# Reading a nanobody interface, replacement by replacement

The target is ABC-three component system middle component 7 from Gammaproteobacteria, or possibly one domain of it. The site is a mostly helical surface with an adjoining strand and loop, mixing hydrophobic and acidic side chains.

Target sequence: MITPTKFTSLNESVLGKAPVILQALDASMSIHKLYSLVEKRFEDAGEFLYAIDVLYVLDAIQVDLVTGMVHKC

Starting nanobody (VHH): QVQLQESGGGLVQPGGSLRLSCAASGRTFNINIMSWFRQAPGKEREFVAVATRITGITFYADSVQGRFTVSRDDAKNTVYLQMNSLKPEDTAVYYCAIRQGPTLYSAKEYWGQGTQVTVSA

Predicted complex (target, then binder):
């Protein structure tokens, strides 16, 4: 049996970690550069990209999949 | 409850290829993040690859970039890892992980049991 889902505090939630990305993102930069700047604030790349998805849905960033560039809105 | 089942591991010669699969079953939502990790004997578990649903981003560890390809089939709740040009250093137990939840903001992480990949002459 898989362990029960654990409730996460707001500071440990994606909403609490997403601002870290915005603070590191000047105007635009490659997604790999962006991750390198913030990686110790995240458990792994999966958590980082989860936060990217949230910011994208909120229209706080744009992502160009061809170039790999992330743009601050 | 959600269950993750990896498959496709095995023994392969250097330079060979394998395709791993990981299917999620049980109580699933729109699975936001599907990831692969690996752990070699005596080493810490390390990130390998990730595929996102919403932005469609794929992301790879430097050590596998250009050799491995992650993809997902959301109709089957399945993530794949195509591993080409395999090296002895790729020998590890490969783990699938997902992040999902009732809302985008409440996703939680779930792990599979792992599948062994062995690359040796």
């Amino acid at each position: 049996m898989i362990t029960p889902t654990k409730f996460t505090s707001l500071n440990e939630s994606v909403l609490g970690k997403a601002p870290v990305i915005l603070q590191a993102l000047d105007a635009s930069m490659s997604i790999h550069k962006l991750y390198s700047l913030v990686e110790k604030r995240f458990e792994d790349a999966g958590e980082f990209l989860y936060a990217i998805d949230v910011l994208y849905v909120l229209d706080a960033i744009q992502v160009d999949l061809v170039t790999g560039m992330v743009h601050k809105c | 409850q959600v269950q993750l089942q990896e498959s496709g591991g095995g023994l392969v010669q250097p330079g060979g290829s394998l395709r791993l699969s990981c299917a999620a079953s049980g109580r699933t939502f729109n699975i936001n993040i599907m990831s692969w990790f690996r752990q070699a004997p005596g080493k810490e578990r390390e990130f390998v690859a990730v595929a996102t649903r919403i932005t469609g981003i794929t992301f790879y560890a430097d050590s596998v970039q250009g050799r491995f390809t992650v993809s997902r089939d959301d109709a089957k709740n399945t993530v794949y890892l195509q591993m080409n040009s395999l090296k002895p250093e790729d020998t590890a137990v490969y783990y699938c992980a997902i992040r999902q939840g009732p809302t985008l903001y409440s996703a939680k992480e779930y792990w599979g049991q792992g599948t062994q990949v062995t690359v040796s002459a």

Numbering is sequential along each chain, not by an antibody scheme. No experiment stands behind these structures or outcomes; all are computed. Each design is built from, and compared with, the best design so far.

## 1. T52P/T55I/F59D/Y105N

Does T52P/T55I/F59D/Y105N make this binder stickier to the target?

Prediction: No, much less sticky, with no reliable pose. In the starting binder's CDR2, Thr52 touches target Leu49, Thr55 hydrogen-bonds to Asp53, and Phe59 lies against Ile31, His32, Tyr35, Ala45 and Leu49. CDR3's Tyr105 meets target Leu15 and Val54. Putting aspartate in Phe59's largely hydrophobic surroundings may be costly, but no replacement is tested separately.

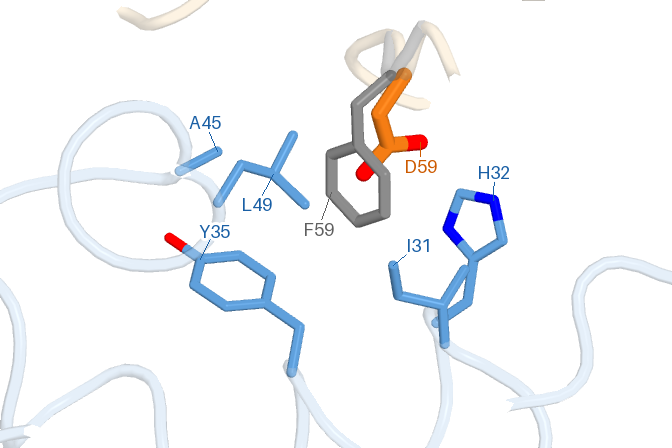
F59D laid onto the earlier pose near target Ile31, His32, Tyr35 and Leu49, with the old side chain gray, the new orange and the target's residues blue. Dashes in these pictures mark polar contacts in a single prediction; some don't hold up in repeat predictions, and the text doesn't count them.

## 2. I54K

Does I54K help or hurt?

Prediction: It hurts badly. Binder Ile54 rests on target Asp53, Tyr56 and Val57. Lysine gains a backbone hydrogen bond to Asp53 but leaves Tyr56, and CDR3 loses its backbone hydrogen bonds to target Tyr50. Despite the nearby acid, this spot seems to prefer a nonpolar side chain.

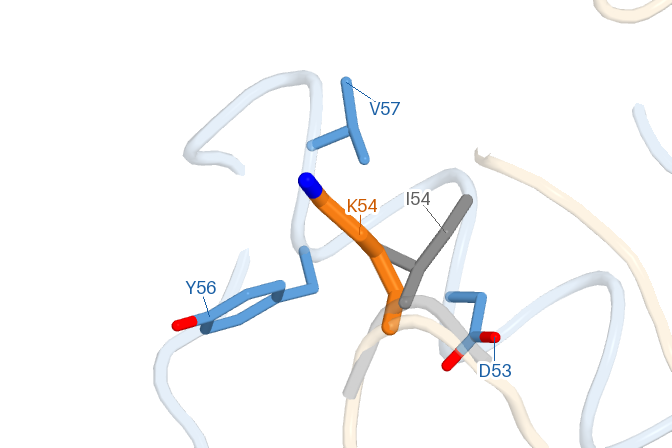
I54K beside target Asp53, Tyr56 and Val57.

## 3. I33D/I57F/R99T/S106L

How would I33D/I57F/R99T/S106L change the binder's engagement with the target?

Prediction: It weakens engagement greatly, and no dependable pose emerges. Binder Ile33 originally touches target Gly46 and Tyr50, Ile57 meets Ile31, Leu49 and Val63, and Arg99 forms a salt bridge with Asp44; Ser106 only grazes Tyr50. Adding an acid and removing a base plausibly suits this acidic surface poorly.

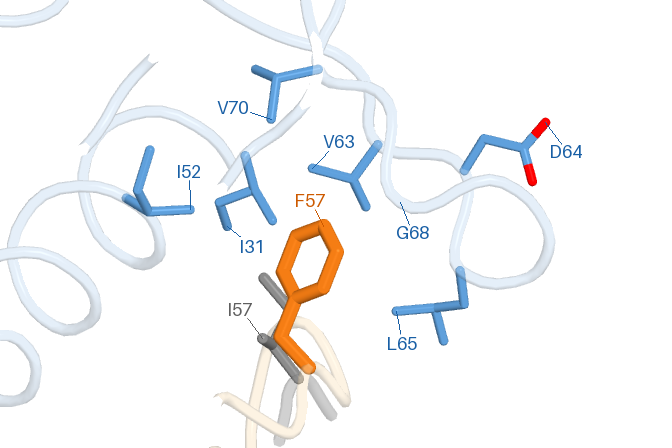
I57F near target Ile31, Val63 and Leu65.

## 4. Y110F

Is binding to the target diminished in the Y110F variant?

Prediction: No, it is about the same. CDR3's Tyr110 only brushes target Thr5, and phenylalanine makes no lasting contact, so the hydroxyl appears dispensable. The starting sequence remains the best design so far.

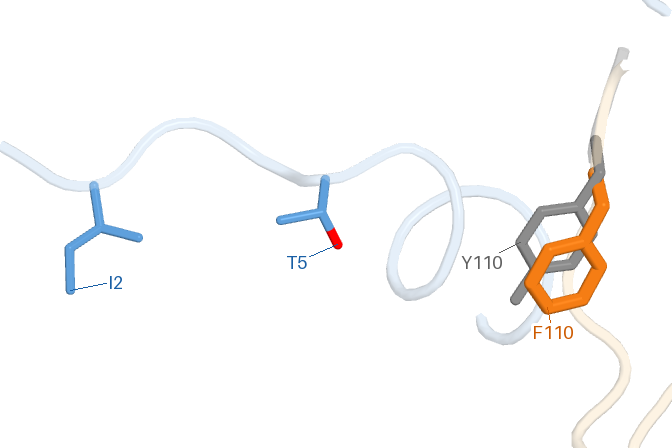
Y110F near target Ile2 and Thr5.

## 5. V50F/I57L/R99Y/L104F

Does V50F/I57L/R99Y/L104F improve complementarity at the interface?

Prediction: No, binding worsens sharply, without a credible pose. Before the change, binder Val50 and Ile57 touch target Leu49, Arg99 pairs with Asp44, and Leu104 lies along Tyr50, Val54 and Val57. The new rings may crowd the interface, though the culprit is unknown.

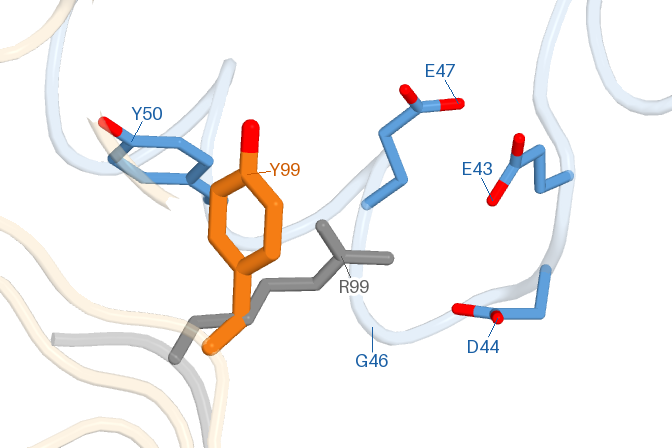
R99Y laid onto the earlier pose near target Asp44, Glu47 and Tyr50.

## 6. I31F/I33P/T52S/I54L

Does I31F/I33P/T52S/I54L make the binder stickier?

Prediction: Yes, stickier. CDR1's position 31, previously without a steady partner, now reaches target Asp53 and Val57. Binder Pro33 sits on target Leu49 and Tyr50, Leu54 keeps Asp53 and Tyr56, and Ser52 gains a hydrogen bond to Asp53 as Thr55 lets go of it. The added CDR1 coverage may help, but credit belongs to the set. This becomes the best design so far.

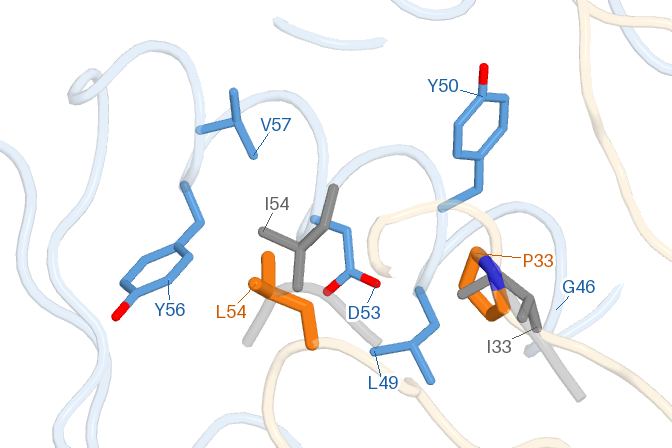
I33P and I54L near target Leu49, Tyr50, Asp53 and Tyr56.

## 7. S35P/S52F/L54Y/E109Q

Does S35P/S52F/L54Y/E109Q help or hurt?

Prediction: It hurts severely, and the pose is uncertain. Binder Ser52 and Leu54, both against target Asp53, become bulky rings, and phenylalanine cannot supply serine's hydrogen bond. Proline may also distort the backbone at binder position 35, near target Gly46. Any relief from neutralizing binder Glu109, close to target Asp44, is hidden.

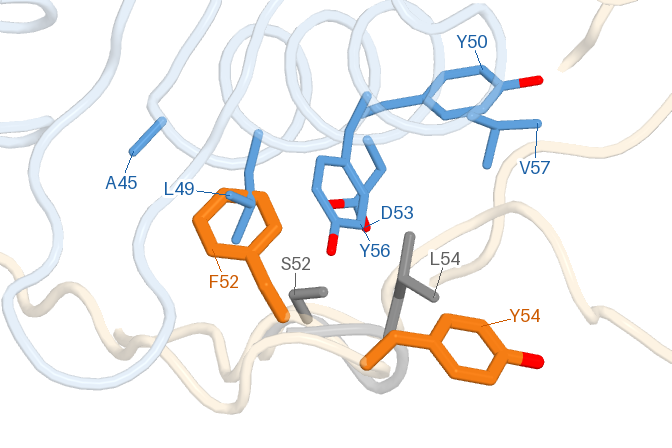
S52F and L54Y laid onto the earlier pose near target Leu49, Asp53 and Tyr56.

## 8. V50I

How would V50I change engagement with the target?

Prediction: It weakens engagement considerably. Both side chains touch target Ala45, Gly46 and Leu49. However, framework Phe47 loses target Asp44, and binder Thr58 loses its backbone hydrogen bond to target His32. Even one extra carbon may wedge this close fit apart.

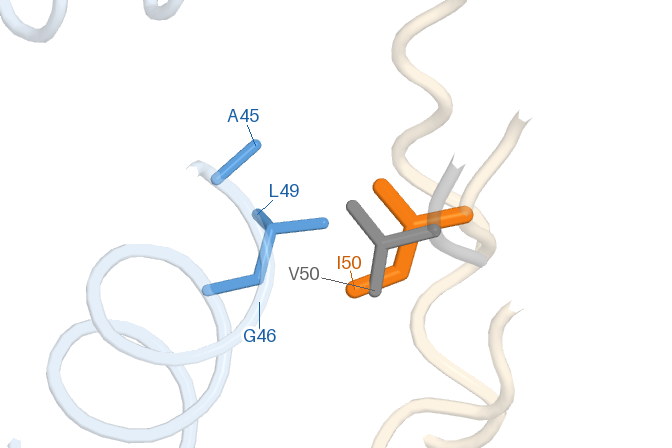
V50I against target Ala45, Gly46 and Leu49.

## 9. F31L/S52T/F59L/L104T

Is binding diminished in the F31L/S52T/F59L/L104T variant?

Prediction: Yes, greatly diminished, with no trustworthy pose. Binder Phe31 (on target Val57), Phe59 (in a broad patch that now includes Phe48) and Leu104 (on Leu58) all shrink, while Ser52 gains a methyl beside Asp53. Lost hydrophobic coverage is one possible cause.

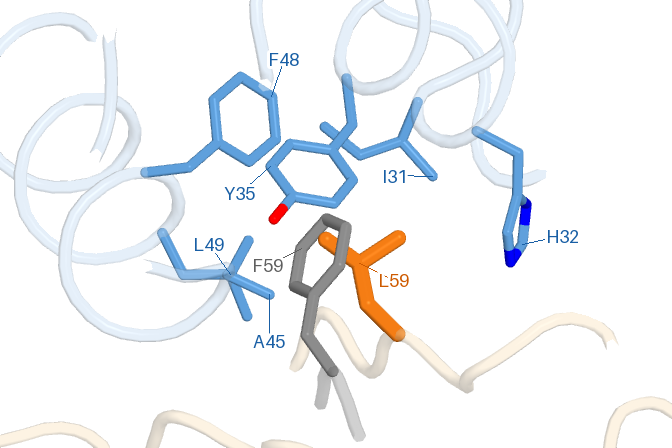
F59L near target Ile31, His32, Tyr35, Phe48 and Leu49.

## 10. L54F

Does L54F improve complementarity?

Prediction: No, binding worsens greatly. The ring keeps target Asp53 and Tyr56 and adds Val57, yet binder Phe47 and Thr58 lose the same partners as with V50I. A local gain in contact may come at the cost of how the whole binder sits.

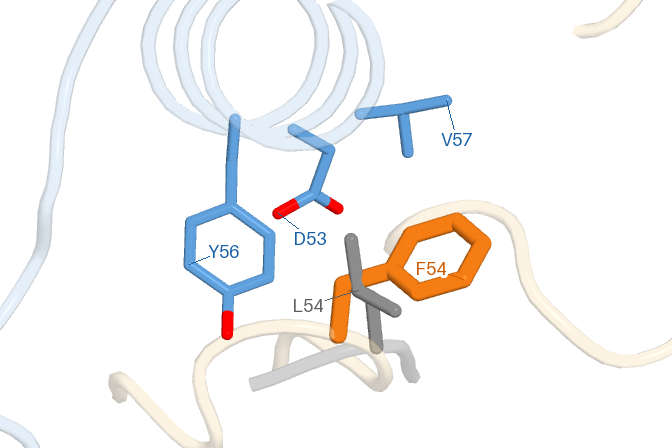
L54F beside target Asp53, Tyr56 and Val57.

## 11. L54F/I57L/F59Y/R99N

Does L54F/I57L/F59Y/R99N make the binder stickier?

Prediction: No, less sticky. The pose shifts: binder Phe54 adds target Val57, and Leu57 adds Val63 and Leu65. But binder Tyr59 gives up target Ile31, Phe48 and Leu49, and Asn99 lacks the salt bridge to Asp44. The setback is smaller than with L54F alone, perhaps because binder Thr55 regains hydrogen bonding to target Asp53.

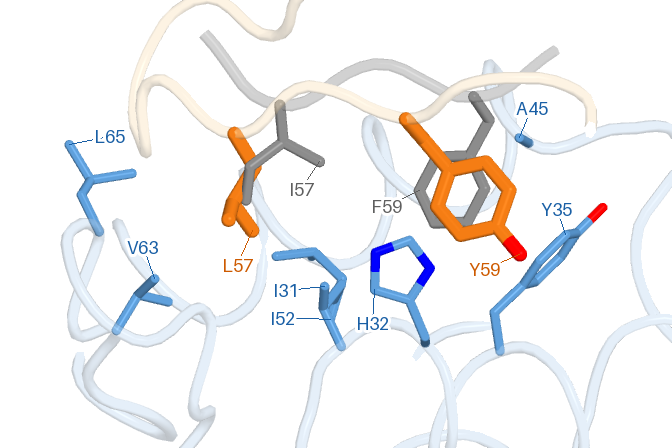
F59Y and I57L near target Ile31, His32, Tyr35, Val63 and Leu65.

## 12. T28I/F31I/G56R

Does T28I/F31I/G56R help or hurt?

Prediction: It helps. Back at binder position 31, isoleucine now covers target Tyr50 and Val54 as well as Asp53 and Val57. Binder Thr55 hydrogen-bonds to target Asp53, and Leu104's backbone to Tyr50. Binder positions 28 and 56 have no stable contacts before or after, so position 31 is a plausible but unproven source of the gain. This is now the best design so far.

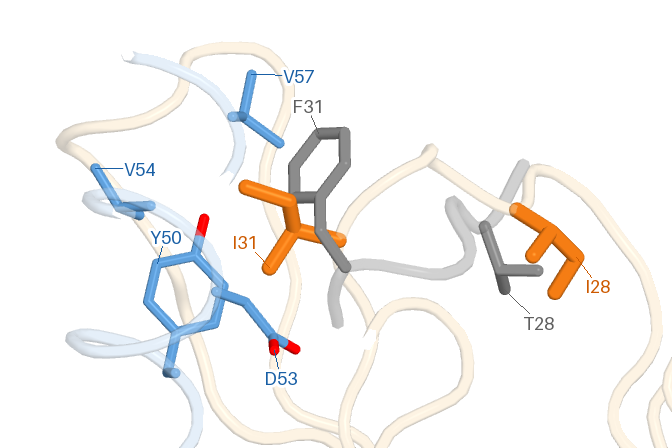
F31I and T28I, with target Tyr50, Asp53, Val54 and Val57.

## 13. I28T/P33L/S52T

How would I28T/P33L/S52T change engagement?

Prediction: It weakens engagement sharply. Binder position 28 stays clear of the target, Leu33 adds target Gly46, and Thr52 lacks serine's hydrogen bond to Asp53. The binder shifts, and its Ile31 leaves target Tyr50, Asp53 and Val54. The compact Pro33 and Ser52 may be what lets CDR1 settle against the helix.

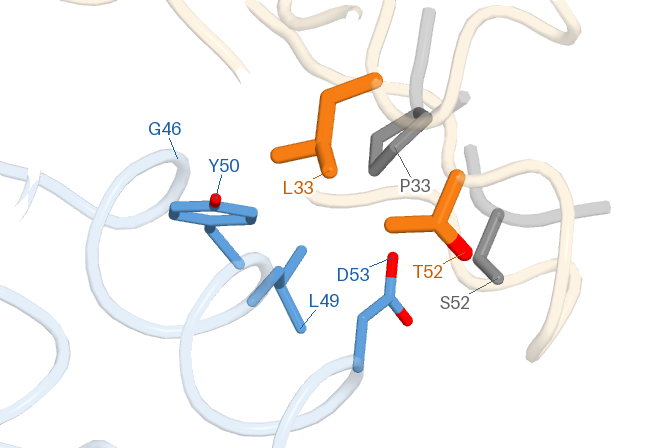
P33L and S52T near target Gly46, Leu49, Tyr50 and Asp53.

## 14. I31L/L54I/R99K/E109D

Is binding diminished in the I31L/L54I/R99K/E109D variant?

Prediction: Yes, diminished. Binder Lys99 forms salt bridges with target Glu43 and Asp44, where Arg99 now only lies against Glu47 and Tyr50, and Ile54 adds Val57. Yet binder Leu31 keeps only target Tyr50, Ser52 loses its hydrogen bond to Asp53, and Asp109 sits near another acid, Glu43. The new charge pairs apparently cannot offset the losses.

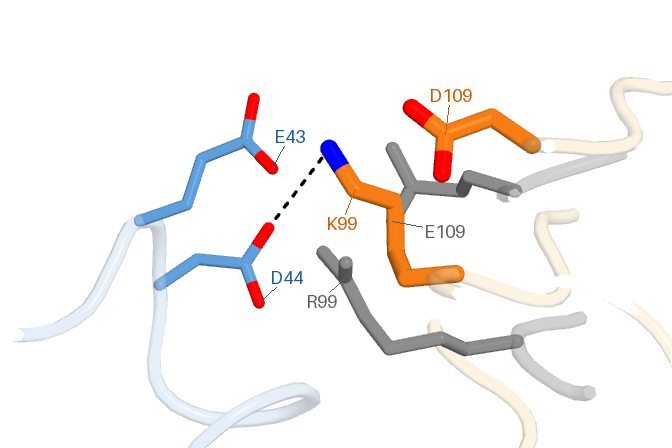
R99K and E109D near target Glu43 and Asp44, with the old binder laid onto the new pose.

## 15. N30S/F59Y/R99Y

Does N30S/F59Y/R99Y improve complementarity?

Prediction: No, binding becomes much worse. Binder position 30 loses only a glancing contact with target Val57, and Tyr99 keeps Glu47 and Tyr50, though without arginine's charge. Binder Tyr59 again loses target Ile31, Phe48 and Leu49, suggesting that a hydroxyl fits poorly there.

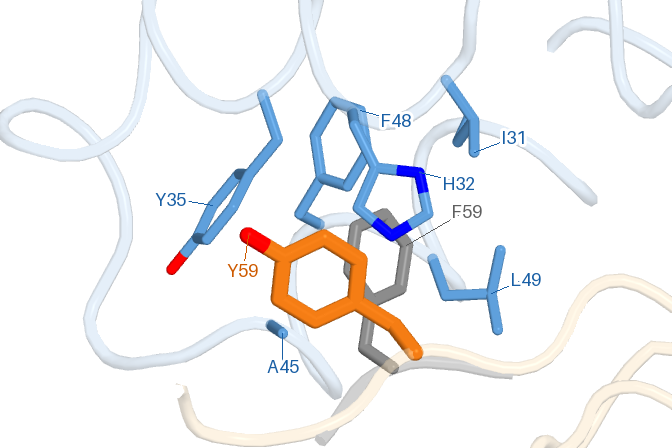
F59Y near target Ile31, His32, Tyr35, Phe48 and Leu49.

## 16. I31F/P33I/R56G/I57L

Does I31F/P33I/R56G/I57L make the binder stickier?

Prediction: No, less sticky. Binder Ile33 adds target Leu49, Leu57 keeps isoleucine's partners, and position 56 remains unengaged. Binder Phe31 retains only target Val57, and Thr55 loses its hydrogen bond to Asp53. A looser hold on this helix may explain the decline.

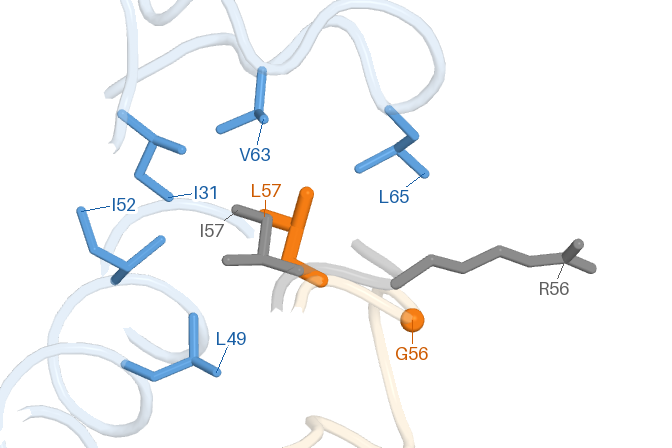
I57L and R56G, with target Ile31, Leu49, Val63 and Leu65.

## 17. I57R

Does I57R help or hurt?

Prediction: It helps. Like isoleucine, binder Arg57 lies against target Ile31 and Leu49, but it also reaches Gly68 and hydrogen-bonds to the backbone of Leu65. Its hydrocarbon stem probably preserves the packing while its polar tip grips the loop. The replacement is kept.

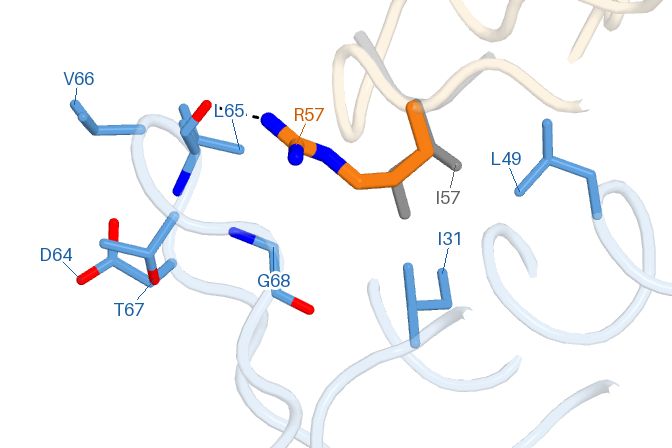
I57R near target Ile31, Leu49, Leu65 and Gly68.

## What this target wants

Design 17 is the best overall. It carries T28I/I33P/T52S/I54L/G56R/I57R, has a confidently modelled interface, and is predicted to bind far better than the start.

Final sequence: QVQLQESGGGLVQPGGSLRLSCAASGRIFNINPMSWFRQAPGKEREFVAVASRLTRRTFYADSVQGRFTVSRDDAKNTVYLQMNSLKPEDTAVYYCAIRQGPTLYSAKEYWGQGTQVTVSA

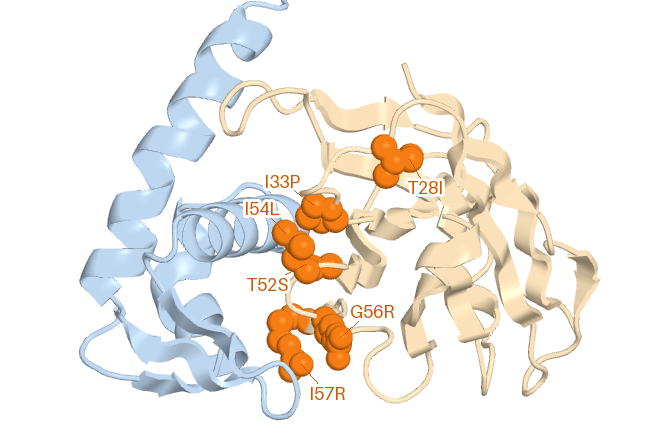
The final complex, with the target pale blue, the binder pale orange and side chains that differ from the start as orange spheres.

The predictions favor a close, largely nonpolar fit along the target helix from Ala45 to Leu58. On the binder, that means Ile31 across target Tyr50, Val54 and Val57, valine at 50, leucine at 54, and Phe59 in the patch around target Tyr35, Phe48 and Leu49. Compact Pro33 and Leu104 complete the surface, although neither is tested alone.

They also favor well-placed polar groups: binder Ser52 and Thr55 at target Asp53, and a long Arg57 reaching the backbone of target Leu65. Arg99 stays beside target Glu47, though its salt bridge to Asp44 does not persist.

The clearest things to avoid are extra bulk at binder position 50 and lysine or phenylalanine at 54. Combined replacements also argue, less firmly, against enlarging Ser52 or changing Phe59. In these models, an added contact is no gain if it unseats the rest of the interface.